# Shaping a minibinder for a staphylococcal integrase domain

The binder covers a mostly helical surface of a phage integrase SAM-like domain-containing protein from Staphylococcus epidermidis. This surface combines polar side chains, two aromatic rings and a pair of arginines.

Target sequence: MLLKNESSLASWIDKYLEVYRKDKISNSTYQNELFIKNRILRYFGKVLIKDITPIMYQQFLNWLKEENYARSTANQSRLLLNNVLKKAYMQGAIETNLSTDCMLPYYKPQKNTMVRSK

Starting binder, 91 residues: SDYSGLSEDERKKLLRFEAIAEFLRENPELSPLAAILEKNPDFSFPEVLSYFMENGGSGPLGEKLKDAEVADKIMNRYNNFYEDFKERRRQ

Predicted structure:
Amino acid sequence: MLLKNESSLASWIDKYLEVYRKDKISNSTYQNELFIKNRILRYFGKVLIKDITPIMYQQFLNWLKEENYARSTANQSRLLLNNVLKKAYMQGAIETNLSTDCMLPYYKPQKNTMVRSK
Amino acid sequence: SDYSGLSEDERKKLLRFEAIAEFLRENPELSPLAAILEKNPDFSFPEVLSYFMENGGSGPLGEKLKDAEVADKIMNRYNNFYEDFKERRRQ
């Protein structure tokens, strides 16, 4: 029996968006999630979902900062990817729940939000 | 002065509209998007961009947007602009 271990991250994101998001959220949110999909895939390319490791995921989160995404935008990307990876884990396509241990890198506070002077 | 007539939702929509309008002024290559915003003032920037792409967006911008990386770079520039725009307006 041939398992479908060749499923790409791209196909999992597409299935997630079609099954769980389309027609269940506002058009504004759905359109934003389509752009988030393209951002994730710009980094990961055609990677198979089974080949994604915790280190690769952490590197993606670091890359979002290196590419000058705002923290809120990077966090939106993390949340979408977490949901996709959790579904893949729950369905047995990956052996590790990758969504639990990766962290956004440090972002500097906004200058005008600092209350204490030096 | 006692100038407060907008609900929280109305203020959010106005802020977003103003941010998109200013972003388009600062990025002249995106000028074809202005008409979409004017006809749809409640659209988010992803909605403006997707509407253009889905409704036969043409010309130099339309050709550029066939490349998903170009579209994401534009979204990134907008997202960074919007975060800064919100901070400026908080003051």
């Amino acid at each position: 029996m041939l398992l479908k271990n060749e499923s790409s991250l791209a196909s999992w994101i597409d299935k997630y968006l079609e099954v769980y998001r389309k027609d269940k959220i506002s058009n504004s949110t759905y359109q934003n999630e389509l752009f988030i999909k393209n951002r994730i895939l710009r980094y990961f390319g055609k990677v198979l979902i089974k080949d994604i490791t915790p280190i690769m995921y952490q590197q993606f989160l670091n890359w979002l900062k290196e590419e000058n995404y705002a923290r809120s935008t990077a966090n939106q990307s993390r949340l979408l990817l977490n949901n996709v990876l959790k579904k893949a884990y729950m369905q047995g396509a990956i052996e590790t729940n990758l969504s639990t241990d990766c962290m956004l890198p440090y972002y500097k506070p906004q200058k005008n939000t600092m209350v204490r002077s030096k | 002065s006692d100038y407060s007539g907008l609900s929280e939702d109305e203020r959010k929509k106005l802020l977003r509209f103003e941010a998109i309008a200013e972003f388009l002024r600062e990025n002249p290559e995106l000028s074809p998007l202005a008409a979409i915003l004017e006809k749809n003032p409640d659209f988010s920037f992803p909605e403006v961009l997707s509407y253009f792409m889905e409704n036969g967006g043409s010309g130099p911008l339309g050709e550029k947007l066939k490349d998903a990386e170009v579209a994401d770079k534009i979204m990134n520039r907008y997202n960074n602009f919007y975060e800064d725009f919100k901070e400026r307006r908080r003051q």

The binder meets the target mainly through helices 3 and 5. Each variant is made from the best design so far and compared with it. All structures and outcomes here are computer predictions, and none has been confirmed by experiment.

## Helices 3 and 5 on either side of the target's F35

Q: Is the variant with E47Y and E83Y worth synthesizing for tighter binding?

A: No, it is predicted to bind worse. The binder's E47, in helix 3, hydrogen-bonds to the target's N27 and lies against N27 and S28, while E83 in helix 5 has no steady contact. The variant cannot be placed reliably on the target. A bulky ring may fit poorly at position 47, though neither change is tested alone.

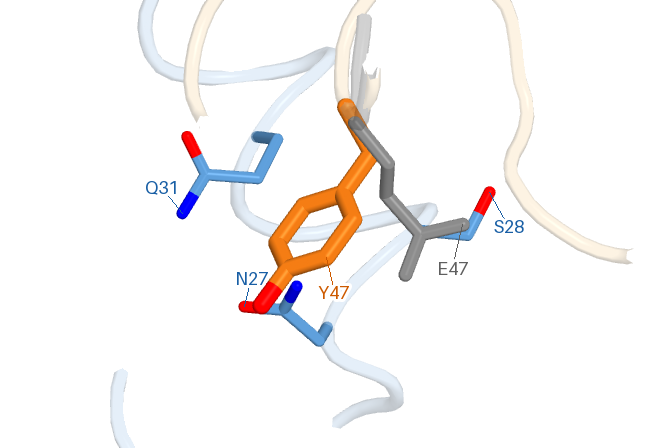
E47Y overlaid on the earlier pose near N27, S28 and Q31, with the old side chain gray, the new one orange and target residues blue. In every panel, a dashed line is a polar contact in that particular model; the description keeps to bonds found in a majority of the models.

Q: A quick check on E47Q, L49D, E69F and A71R: gain, loss or wash?

A: A predicted loss, with no dependable binding arrangement. Besides altering E47, the variant puts charges at L49, which rests on the target's F35, and A71, which grazes it. It also replaces the acidic E69 beside the target's R42. Charges next to an aromatic patch could be costly, but the four effects cannot be separated.

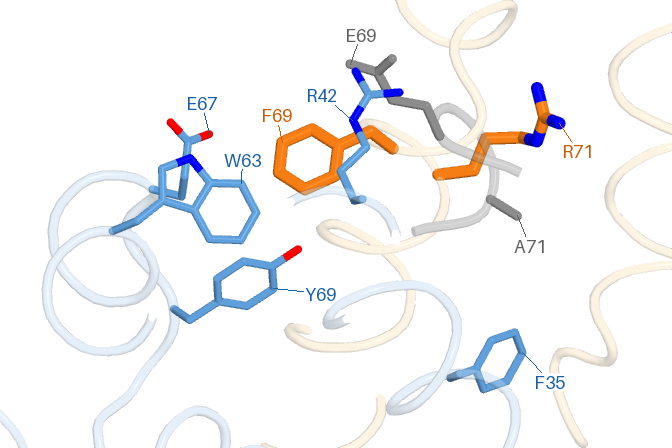
E69F and A71R with the target's F35, R42, W63, E67 and Y69.

Q: Do L49M, E69F, D72P and E87Y make a better, worse or equivalent binder?

A: A worse binder in the prediction, and its position is uncertain. D72, in helix 5, forms salt bridges with the target's R39 and R42 and a hydrogen bond with its Y69. Proline can supply none of these and tends to break helices. That makes D72P a plausible culprit, though the other changes may contribute.

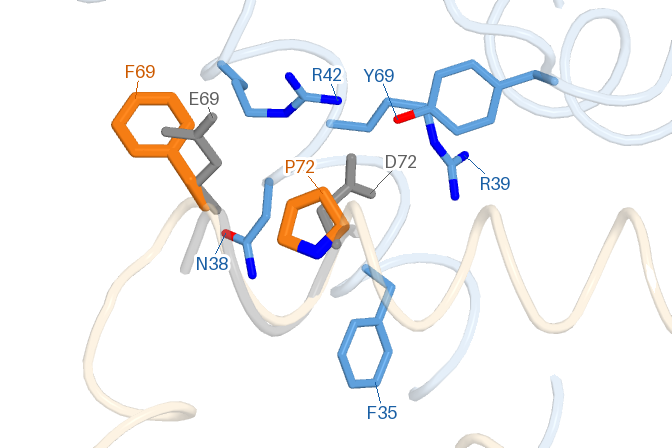
D72P and E69F overlaid on the earlier pose near the target's F35, N38, R39, R42 and Y69.

Q: Do E69P, A71S, N79P and E87K render the binder less effective?

A: Yes, it is expected to be less effective, and no clear pose emerges. E69 lies against the target's R42, whereas A71, N79 and E87 only brush its F35, T73 and N112, respectively. All four sit in helix 5, so two new prolines may distort the helix that presents D72.

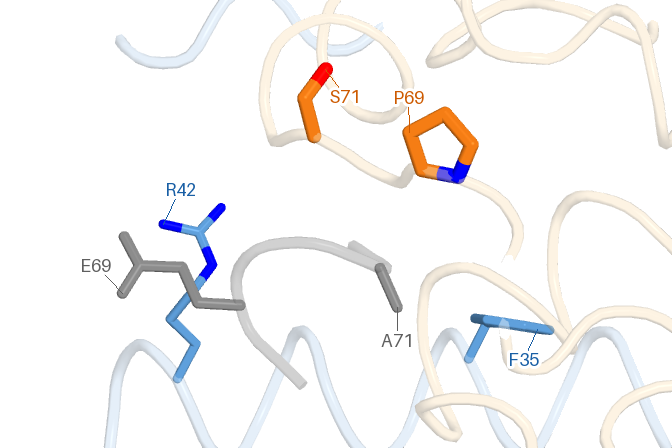
E69P and A71S overlaid on the earlier pose near the target's F35 and R42.

Q: Which binds more strongly, E47R or the best design so far?

A: The best design so far is predicted to bind more strongly. This lone change replaces the hydrogen-bond partner of the target's N27 with a longer, positive side chain, and the docking becomes uncertain. Glutamate's length or its ability to accept hydrogen bonds probably matters here.

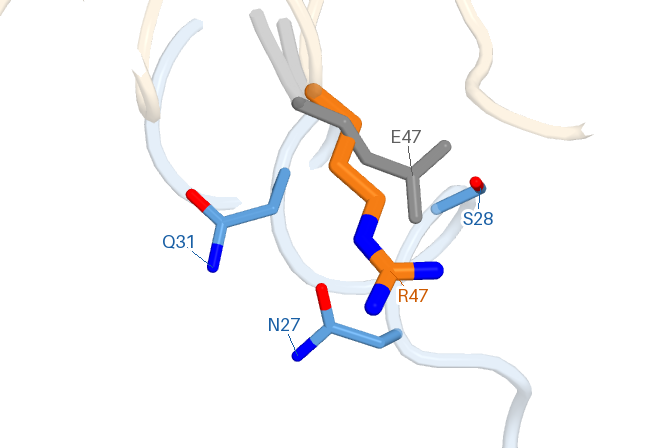
E47R with the target's N27, S28 and Q31.

Q: For tighter binding, is it worth making L49K, S50H, E54A and N76Q together?

A: No, the modelled binding is worse, with no trustworthy pose. L49K brings a charge to the target's F35, and S50H enlarges a small residue that hydrogen-bonds to its Q31. E54A trims a marginal contact with Q31, while N76Q lengthens a side chain resting on the target's Y69. Crowding or misplaced charge could each be responsible.

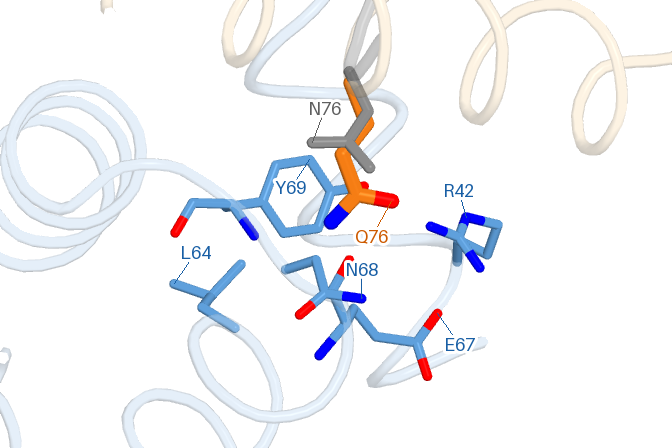
N76Q overlaid on the earlier pose near the target's R42, L64, E67, N68 and Y69.

Q: Is P46N a gain, a loss or a wash?

A: A computed loss. The binder's P46, in helix 3, nestles against the target's Q31, N32 and F35, and with asparagine there the binder has no well-defined placement. A polar amide may be a poor substitute for a compact, nonpolar ring in this spot.

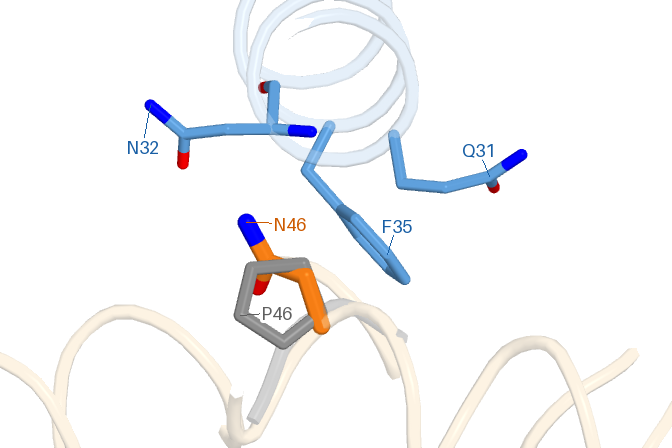
P46N overlaid on the earlier pose near the target's Q31, N32 and F35.

Q: With P46E and E83R, is the binder better, worse or equivalent?

A: Worse, according to the prediction, and again without a reliable pose. Since E83 has no steady contact, suspicion falls on the longer, charged residue at position 46, beside the target's F35. That would agree with P46N, although E83R cannot be cleared.

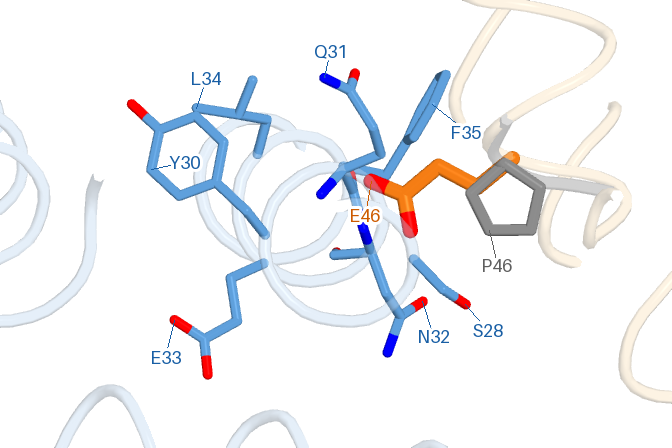
P46E overlaid on the earlier pose near the target's S28, Q31, N32, F35 and neighboring residues.

## The target's Y69 region, its arginines and its N27 edge

Q: Do S50A and N76D make the binder less effective?

A: No, it is predicted to be far more effective, and this variant becomes the best design so far. In helix 3, position 50 gives up its hydrogen bond to the target's Q31 and, as alanine, lies against F35. In helix 5, D76 keeps the contact that N76 had with the target's Y69, adds packing and a hydrogen bond with T73, and hydrogen-bonds to the backbone of A70. The binder's K73 also settles against the target's Y69.

A methyl group suits an aromatic face, and a carboxylate can accept hydrogen bonds from both a hydroxyl and a backbone NH. Either change could explain the gain, and both are carried forward.

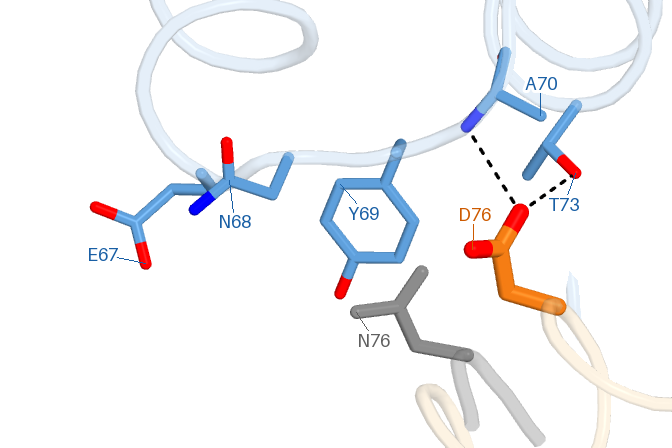
N76D with the target's E67, N68, Y69, A70 and T73.

Q: How does the variant with E69Y and D72Y rank against the best design so far?

A: The best design so far binds far more strongly in the prediction, and the variant finds no convincing pose. Both replaced acids lie by the target's arginines. Tyrosines cannot reproduce the salt bridges from D72 to R39 and R42, and that loss probably outweighs any relief from moving E69's charge away from the target's E67.

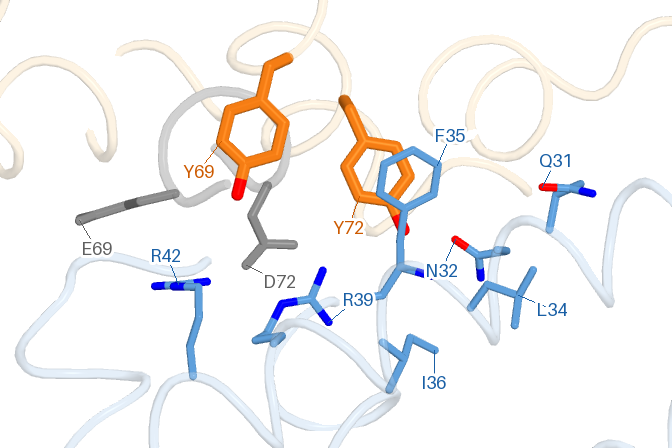
D72Y and E69Y overlaid on the earlier pose near the target's F35, R39, R42 and neighboring residues.

Q: Is a variant carrying P46N, M53Q, D76V and E87S worth synthesizing?

A: No, it is expected to bind far worse, and its placement is unresolved. P46N, already unfavorable alone, and M53Q both make the contacts with the target's F35 more polar. Valine cannot make D76's side-chain hydrogen bonds to the target's A70 and T73. E87 has no steady contact, so the other three changes are likelier causes.

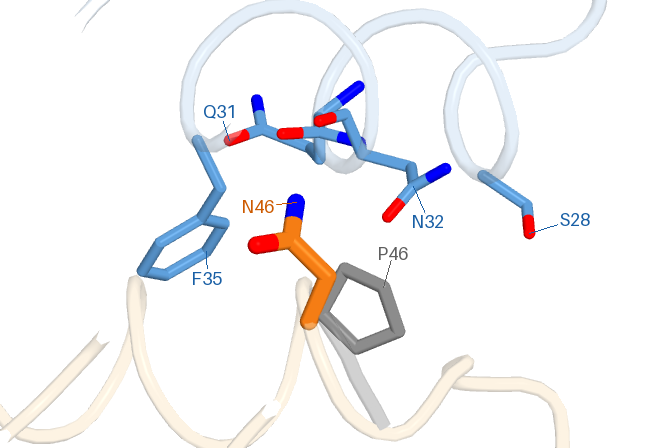
P46N overlaid on the earlier pose near the target's S28, Q31, N32 and F35.

Q: What about E47Q with E87V: gain, loss or wash?

A: A large predicted loss. Q47 still touches the target's S28 and Q31 but loses both the hydrogen bond and the packing with N27. V87 only skims the target's N112, and D72 adds packing against R42. Glutamine is close to glutamate in size, so the result suggests that the carboxylate itself matters, though E87V may share responsibility.

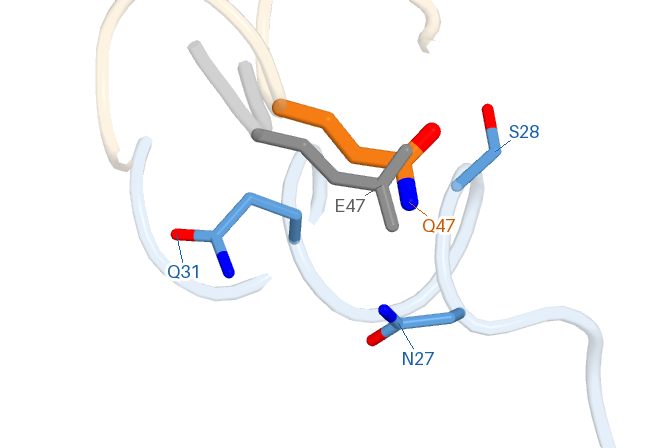
E47Q with the target's N27, S28 and Q31.

## Helix 5 beside the target's A70

Q: Evaluate N80D: better binder, worse binder or equivalent?

A: A better binder in the prediction, so the change is kept. N80 only grazes the target's A70 and S72, whereas D80 packs against A70. This single change earns the credit, but no new hydrogen bond or salt bridge accounts for it. The closer fit may help, as may a negative charge near the start of the target helix holding S72 and T73.

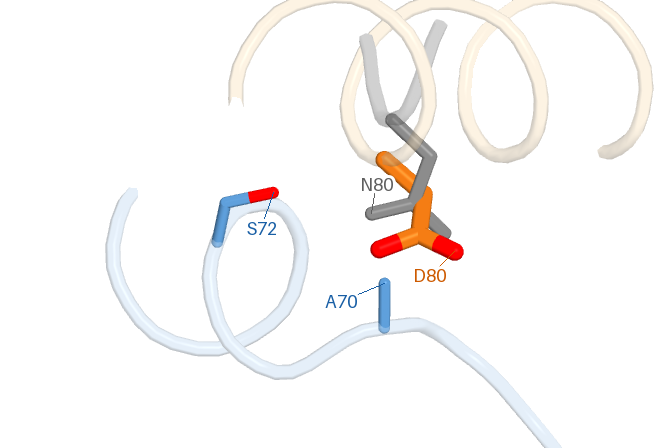
N80D with the target's A70 and S72.

## Around the target's S28, Q31 and N32

Q: Do I20T, E26A, D42G and P46A leave the binder less effective?

A: No, it is computed to be more effective, and all four changes pass into the new best design so far. Binder positions 20 and 26 in helix 1, and 42 in a loop, have no steady target contact before or after. A46 touches the target's Q31, N32 and F35 just as proline does, and the binder's N79 gains a hydrogen bond to the target's Q76. Alanine evidently fits, but the contacts do not reveal which change brings the improvement.

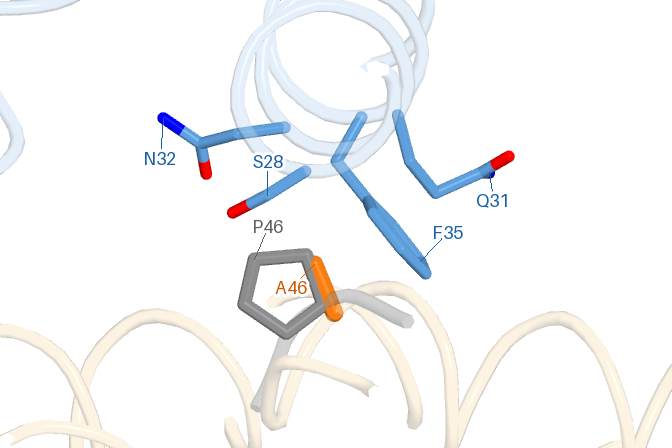
P46A with the target's S28, Q31, N32 and F35.

Q: Which binds more strongly, the best design so far or its variant with A46L, E47R, A50I and K73Q?

A: The best design so far, by a wide predicted margin, and the variant has no credible pose. Two alanines lying against the target's Q31 and F35 become bulky, and E47R repeats a change that is unfavorable alone. K73Q alters a residue that rests on the target's Y69 and hydrogen-bonds to the backbone of E67. Crowding along helix 3 is one reasonable explanation.

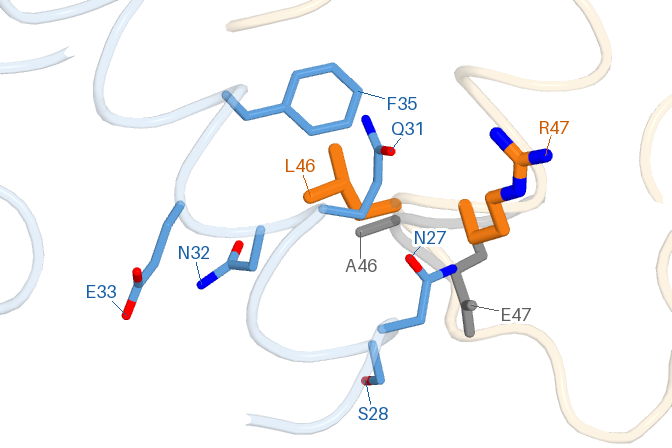
A46L and E47R overlaid on the earlier pose near the target's N27, S28, Q31, N32, E33 and F35.

Q: If tighter binding is the goal, are S44T and A71M worth making together?

A: No, the variant is predicted to bind far worse. In the loop before helix 3, T44 still touches the target's S28 but lacks serine's hydrogen bond to it. M71 presses on the target's F35, which alanine only brushes. Meanwhile A46 loses contact with Q31 and N32, and E47 stops packing on N27. Either larger side chain might be nudging helix 3 out of place.

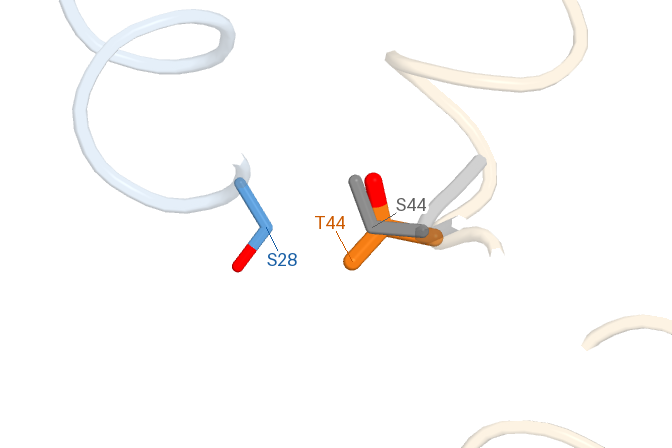
S44T with the target's S28.

Q: Is A46L on its own a gain, a loss or a wash?

A: A large loss in the prediction. Leucine touches the same target residues as alanine, Q31, N32 and F35, and the binder's A71 now packs against F35. However, S44 no longer packs on the target's S28, and E47 loses its packing on N27 and Q31. The larger side chain seems to keep its own contacts by displacing its neighbors.

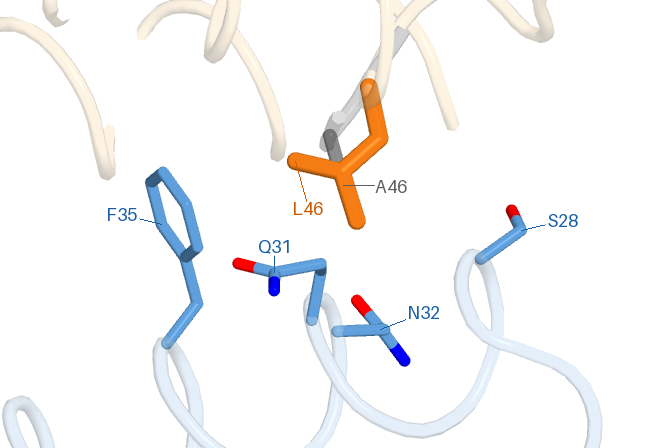
A46L with the target's S28, Q31, N32 and F35.

## What this target wants

The best design overall carries I20T, E26A, D42G, P46A, S50A, N76D and N80D. It has a confidently modelled interface and is predicted to bind far better than the starting design.

Final sequence: SDYSGLSEDERKKLLRFEATAEFLRANPELSPLAAILEKNPGFSFAEVLAYFMENGGSGPLGEKLKDAEVADKIMDRYNDFYEDFKERRRQ

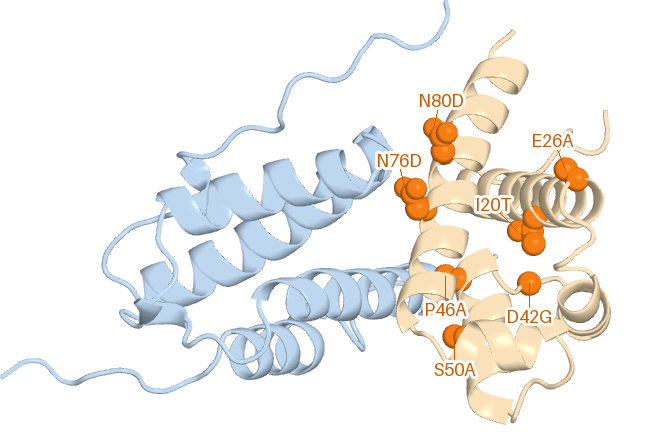
The final complex, with the target pale blue, the binder pale orange and side chains that differ from the start shown as orange spheres.

The predictions favor a nonpolar cover for the target's F35, supplied by the binder's A46, L49, A50, M53 and M75. Position 46 does best with a compact, nonpolar residue such as alanine or proline, and alanine suits position 50. Beside this patch, the favored designs keep S44 and E47, which hydrogen-bond to the target's S28 and N27.

Along helix 5, the predictions favor well-placed aspartates: D72 for the target's R39, R42 and Y69, D76 for its T73 and the backbone of A70, and D80 against A70. The binder's K73 and N79 add hydrogen bonds to the target's E67 backbone and to its T73 and Q76, respectively.

The clearest changes to avoid, each unfavorable alone in the predictions, are leucine or asparagine at position 46 and arginine at 47. Combined changes also argue, less directly, against other replacements of E47, removing D72 or D76, adding charge or bulk around the target's F35, and putting prolines into helix 5.